# Side-chain edits in a minibinder against a bacterial cold-shock domain

The starting design was a 78-residue minibinder directed at a bacterial protein containing a cold-shock domain (CSD).

Target sequence: MAEERILGVVKWFDNSKGFGFIQRPGEDDVFVHYRAIRGDGYRTLKDGQTVDFQIIEGPKGFSAEDVGVIDAPIAPPQLMEANYPN

Starting binder sequence: GPERERIEAFLAFAREPLDFFKRNGAKGRTFPVDGDTEVSAGAIIQAMIFTLKDIRENEPDYRDSPEVAELLAEFEAL

Structure prediction before any mutation:
Amino acid sequence: MAEERILGVVKWFDNSKGFGFIQRPGEDDVFVHYRAIRGDGYRTLKDGQTVDFQIIEGPKGFSAEDVGVIDAPIAPPQLMEANYPN
Amino acid sequence: GPERERIEAFLAFAREPLDFFKRNGAKGRTFPVDGDTEVSAGAIIQAMIFTLKDIRENEPDYRDSPEVAELLAEFEAL
């Protein structure tokens, strides 16, 4: 089966501890470690970010792998400036 | 360095849910990770196990840490 990508929203992420959790509607929370975040040196997440990821079921709960922040408009599309890099 | 500070913060944090779940049981419970943010016991325990293994595997100063080994064994037993 091809790799499955799951959508979720960052529930909480703490840079000082290096981990956080991704919420999914109606599903258990998913753990994310900073090493699993895809990136070029900005291996952090912020509460409320939309992400996609592969999900791995462990013996006690779920982990996220290959976590990517989904590019989303800073505000509702077409009503504000276009997406620009930070 | 920043990596050691982050690891020490994690190790200090991990003791709180560990003690809570040992005293009260983990099944069906949540634990607050920040004020109003409740996370299921399973997710927290998985987070602790994964992170402890990652530290042991990838951080030379912690590869033989008795504290990391003890915490890992304790979380795995929950």

The binder's second helix lay across the target's aromatic strand residues F19, F21, F31 and H33, with binder D54 forming a salt bridge to target R35. The first helix reached target S16, K17 and F19, while a loop and the second strand met target K11, W12 and D29. All structures and binding outcomes described here were computed, and none was measured.

Each variant was made from, and compared with, the best design up to that point, called the parent sequence. Residues belong to the binder unless marked as the target's.

## 1. A9M

The A9M variant's predicted affinity was about the same as that of the parent sequence. Neither alanine nor the longer methionine at this first-helix position made steady contact with the target, so the added hydrophobic surface apparently went unused. The edit was not kept.

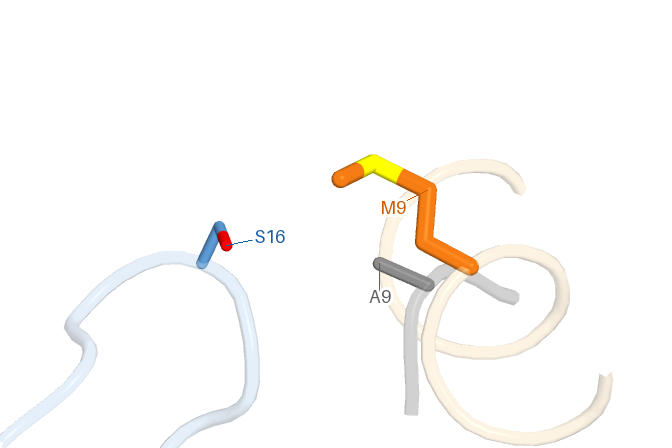
A9M near target S16, with the old side chain in gray, the new one in orange and the target in blue. Each close-up shows one of several predicted models, with close polar atoms joined by dashes; the discussion ignores those that don't recur across predictions.

## 2. D36K

The complex with the D36K variant was predicted to be tighter. This loop position had no steady target contact with either charge, although R6 gained a hydrogen bond to the backbone of target N15. The target is acidic overall, so replacing a negative charge with a positive one may have helped at a distance. D36K was carried forward.

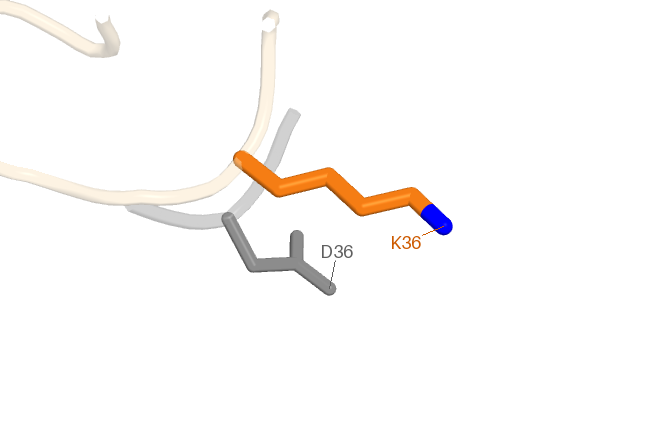
D36K, with no target residue close enough to be drawn.

## 3. Q46N

The binder with Q46N was a weaker predicted hit. In the second helix, glutamine had touched target G61 and hydrogen-bonded to target S63. Asparagine kept both interactions, adding contact with target K60 and a hydrogen bond to the backbone of target F62, while S40 lost a hydrogen bond to target D29. The shorter amide may have made its bonds at a cost to the fit elsewhere. Glutamine was retained.

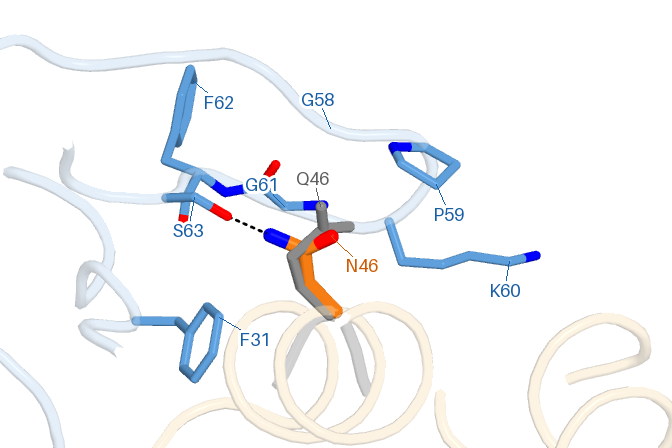
Q46N beside target F31 and the segment from G58 to S63.

## 4. F50R

Computed affinity was far lower for F50R. The second-helix phenylalanine had rested against target F31 and H33, and with arginine the complex could not be modelled reliably. A flexible, charged side chain was probably a poor substitute for a flat ring on this aromatic surface. The edit was discarded.

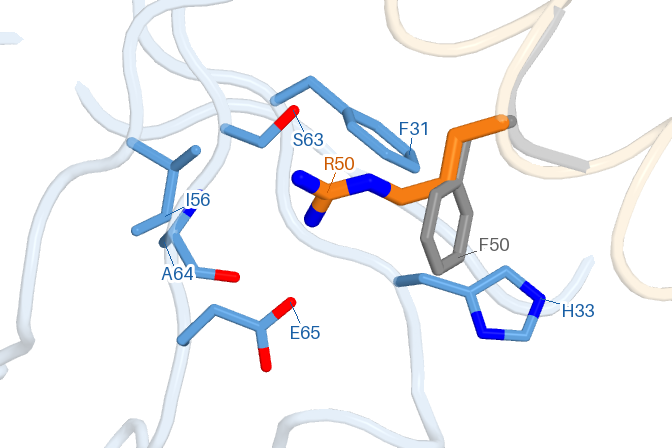
F50R laid onto the earlier design's pose, near target F31, H33, S63 and E65.

## 5. F10W

The F10W complex was modelled as about as tight as that of the parent sequence. Tryptophan preserved this first-helix position's contact with target F19 and also reached target K17. However, F13 lost target F19, and R6 lost target N15 and K17. The larger ring seemed to redistribute contacts without net benefit, and it was not adopted.

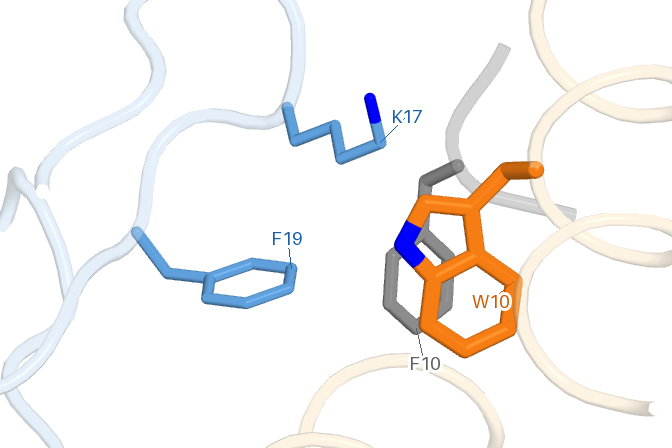
F10W with target K17 and F19.

## 6. D34T

D34T gave a weaker predicted binder. The loop aspartate had lain against target W12, whereas threonine made no steady contact. K36, T37 and V39 engaged that tryptophan instead, and R6 and F13 lost contacts in the first helix. The β-branched residue may have reshaped the loop unfavorably, and aspartate stayed.

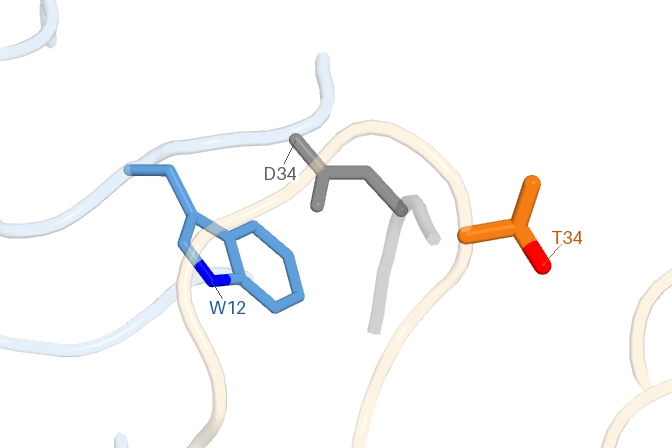
D34T next to target W12.

## 7. I49L/T51V

Predicted affinity rose with I49L/T51V, both in the second helix. Leucine only grazed target K60, against which isoleucine had packed, and position 51 switched from target H33 to target F19. A47 also reached target F19 and E76 gained a backbone hydrogen bond to target K60, although several polar contacts were lost, including the bond from Q46 to target S63.

Replacing a hydroxyl with a methyl group plausibly suited the aromatic patch, but neither edit was tested alone. Both were carried forward.

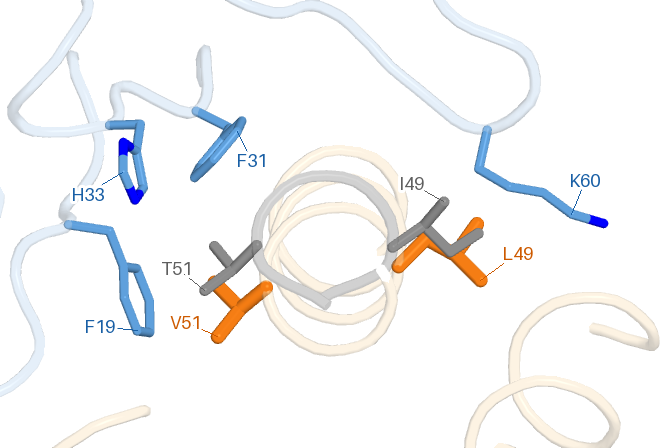
T51V and I49L with target F19, F31, H33 and K60.

## 8. D34Q/V39F/D54E

The D34Q/V39F/D54E complex was predicted to be far looser, and its pose shifted. Q34 kept target W12 and hydrogen-bonded to target D14, while the bulkier F39 added target W12 to valine's contacts with target F21 and D29. E54 lost the salt bridge to target R35 and sat near the like charge of target E65.

Backbone hydrogen bonds from E38 to target K11 and from S40 to target D29 also disappeared. Crowding at the strand and charge repulsion could both have contributed. None of the edits was kept.

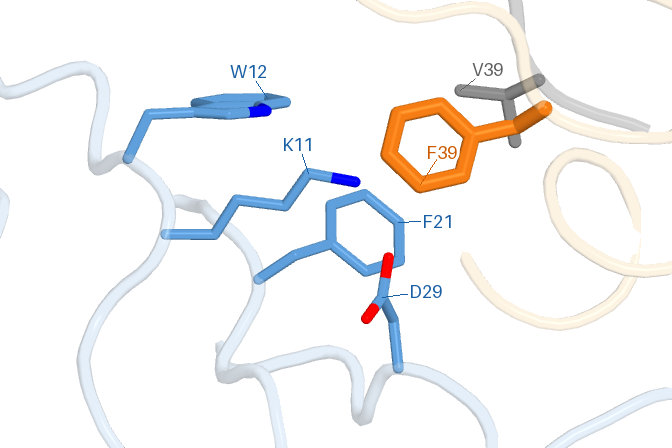
V39F with target K11, W12, F21 and D29, the old binder laid onto the new pose.

## 9. V39M/A43W/Q46Y

The binder with V39M/A43W/Q46Y was a far weaker hit in the model. M39 traded target D29 for target W12, and W43 occupied alanine's place against target F21 and D29. Y46 reached target F31 but lost glutamine's hydrogen bond to the backbone of target K60.

The pose shifted, detaching D34 from target W12, and T37 and E38 from target K11. The combined bulk probably exceeded the space available, and the variant was set aside.

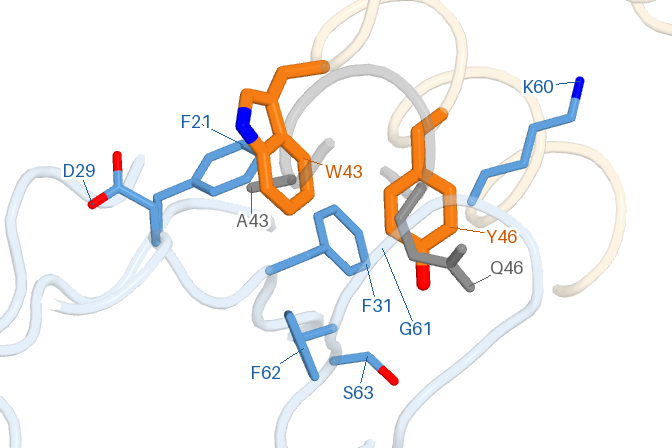
Q46Y and A43W among target F21, D29, F31 and K60 to S63.

## 10. V33P/Q46N/E76Q

The expected affinity of V33P/Q46N/E76Q was far below that of the parent sequence. Proline gave up valine's loop contact with target W12, and D34 lost that contact too. N46 and the third-helix Q76 both lacked their predecessors' hydrogen bonds to target K60. Separate parts of the interface thus seemed to loosen together, with no single edit identifiable as the cause. The parent sequence was unchanged.

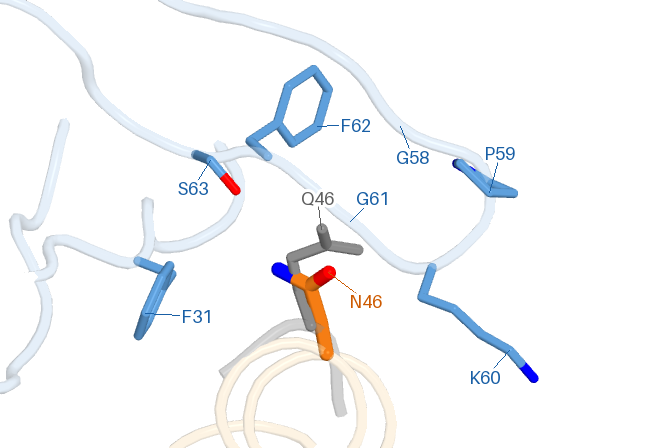
Q46N in the V33P/Q46N/E76Q variant, with target F31 and G58 to S63.

## 11. Q46N

Q46N alone, now in the background containing I49L/T51V, again gave a looser predicted complex. Asparagine exchanged the hydrogen bond to the backbone of target K60 for bonds to target F62 and S63, while S40 lost hydrogen bonds and packing with target D29. As in variant 3, extra local hydrogen bonds did not bring a better outcome, and glutamine remained.

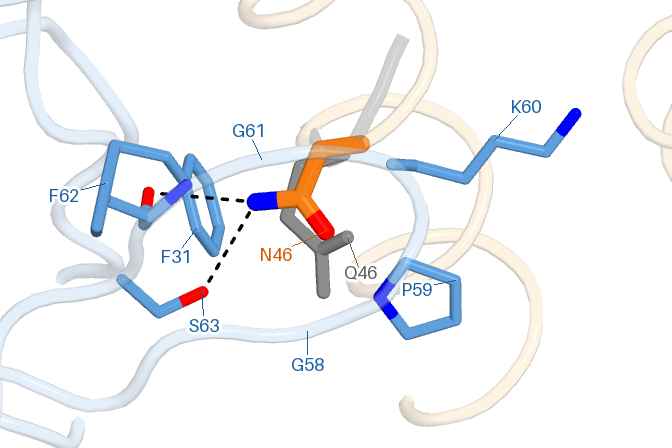
Q46N with target F31 and G58 to S63.

## 12. A47L

A47L produced a far weaker predicted hit. Leucine touched the same target rings as the second-helix alanine, F19, F21 and F31, but F10 and M48 both lost target F19. Alanine probably filled the available space already, so that a larger side chain held its neighbors away from the surface. The edit was dropped.

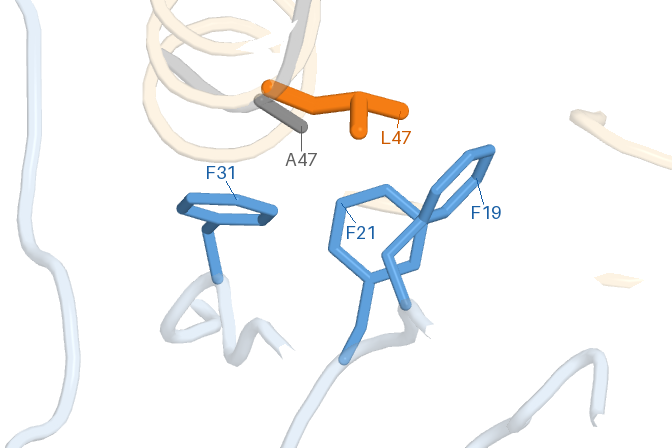
A47L against target F19, F21 and F31.

## 13. D19A/Q46N/F50Y

Modelled affinity was lower for D19A/Q46N/F50Y. Position 19, in the first helix, made no steady target contact before or after, and Y50 retained phenylalanine's contacts with target F31 and H33. N46 again bonded to target F62 and S63, while V39 and S40 lost interactions with target D29. The result resembled Q46N alone, so it gave no clear evidence against tyrosine. None of these edits was retained.

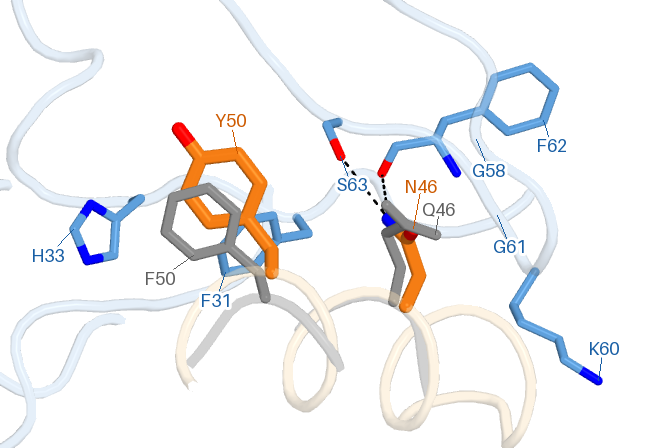
Q46N and F50Y with target F31, H33, G58 and K60 to S63.

## 14. F10V

The F10V variant was predicted to bind more tightly. Valine lay against target K17 and gave up the ring's contact with target F19. V51 gained target F31 and Q46 regained its hydrogen bond to target S63, although S40 lost some contact with target D29. Given the neutral result with tryptophan, a ring here seemed dispensable, and the smaller residue may have let the second helix settle better. F10V was carried forward.

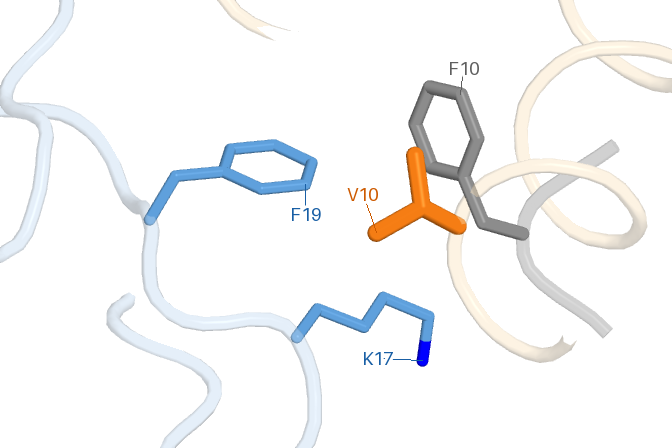
F10V with target K17 and F19.

## 15. R6L/A43E

The binder with R6L/A43E was a weaker computed hit. In the first helix, L6 kept target K17 and Y34 but exchanged target S16 for target G18. E43 still touched target F21, yet placed a negative charge beside target D29, and D34 now lay near target D14, another like charge. Repulsion was a plausible cause, although the loss of arginine could also have mattered. Both edits were rejected.

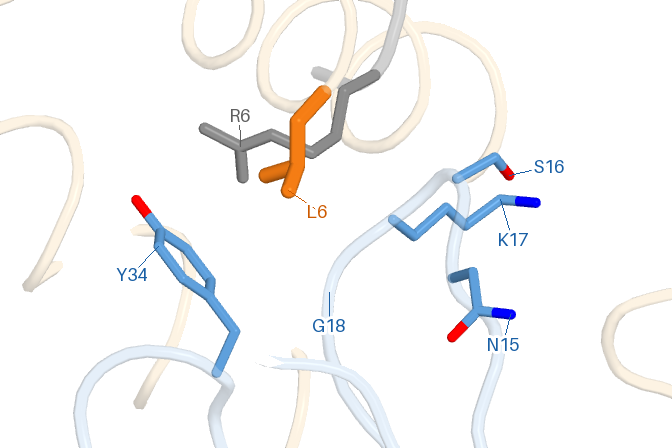
R6L with target N15, S16, K17, G18 and Y34.

## 16. E38R

Predicted affinity was essentially unchanged by E38R. This strand residue hydrogen-bonded to target K11 through its backbone with either side chain, which probably explained why the charge could be reversed. R6 lost contact with target S16. The parent sequence stayed as it was.

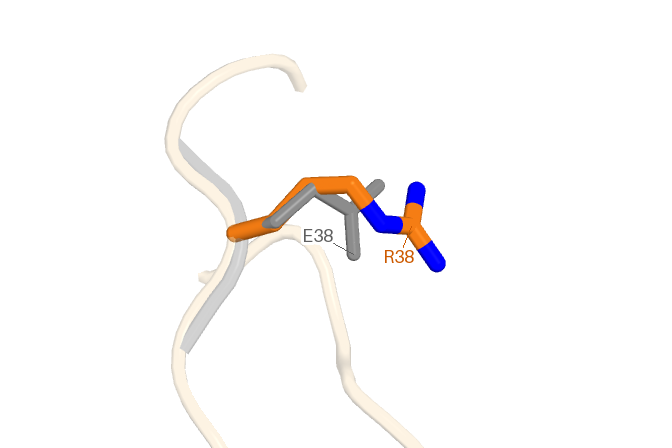
E38R, with no target residue near enough to be shown.

## 17. E38T/A47V

The E38T/A47V complex was modelled as far less tight. T38 preserved the backbone hydrogen bond to target K11, and V47 still met target F19, F21 and F31. However, Q46 lost its bond to target S63 and L49 lost target K60. Variants 12 and 16 made crowding at position 47 the likelier cause, although valine was not tested alone. Neither edit was kept.

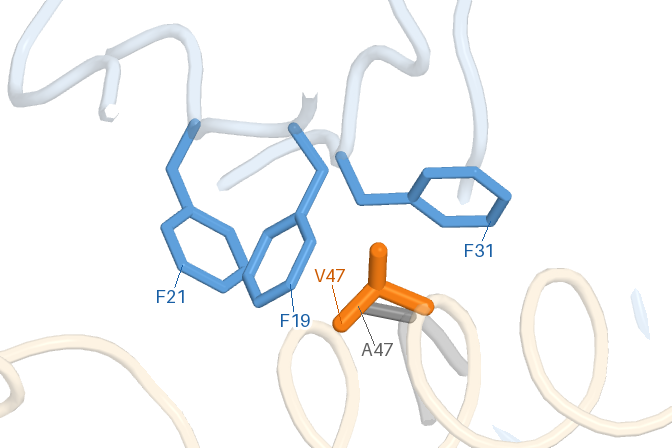
A47V against target F19, F21 and F31.

## 18. E5L/I7A/S40F

E5L/I7A/S40F gave a stronger predicted hit. Positions 5 and 7, in the first helix, had no steady target contact before or after. On the strand, F40 kept its backbone hydrogen bond to target D29 and replaced serine's additional hydrogen bond with packing against that residue. The ring may have sheltered the backbone pairing, and removing E5 may have eased repulsion from the acidic target, but these contributions were not separated. All three edits were kept.

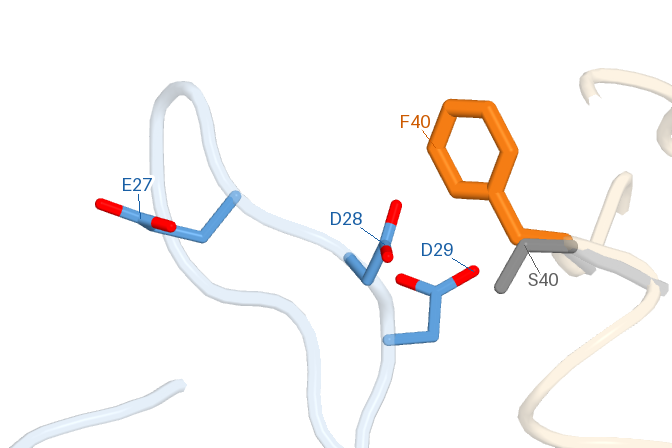
S40F beside target E27, D28 and D29.

## The resulting design

Variant 18 was the best design overall, carrying E5L/I7A/F10V/D36K/S40F/I49L/T51V. It was predicted to bind far better than the starting design, and its interface was modelled with confidence.

Final binder sequence: GPERLRAEAVLAFAREPLDFFKRNGAKGRTFPVDGKTEVFAGAIIQAMLFVLKDIRENEPDYRDSPEVAELLAEFEAL

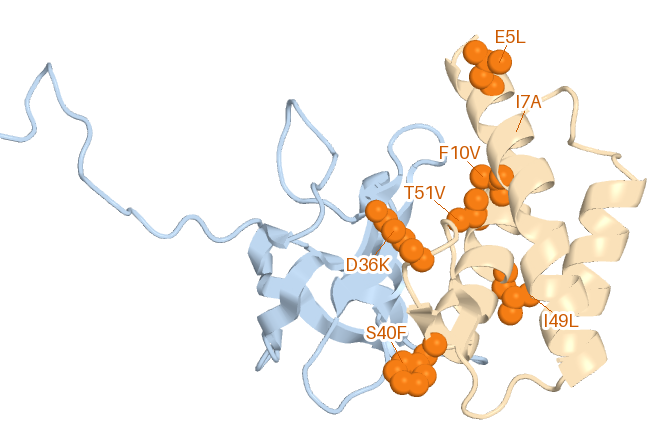
The final complex, with the target in pale blue, the binder in pale orange and side chains that differ from the start as orange spheres.

## What the target wants from a binder

The predictions favor a close, nonpolar fit of the second helix against target F19, F21, F31 and H33. That means alanine at 47, an aromatic ring at 50 and, on evidence from combined edits, a small uncharged residue at 43 and valine at 51. At position 10, valine is preferred to a large ring.

Around this core, the models favor glutamine over asparagine at 46, facing target K60 to S63. The best design also keeps V33 and D34 against target W12, V39 against target F21, and D54 paired with target R35. Positions 38 and 40 bond to target K11 and D29 through their backbones and appear to allow quite different side chains.

The predictions argue against added bulk at 47, arginine at 50 and threonine at 34. Less directly, they disfavor enlarging 39 and 43 or placing acidic groups near target D29 and E65. Extra contacts at an edited residue were a poor guide to the outcome, so the rest of the interface should be checked after every edit.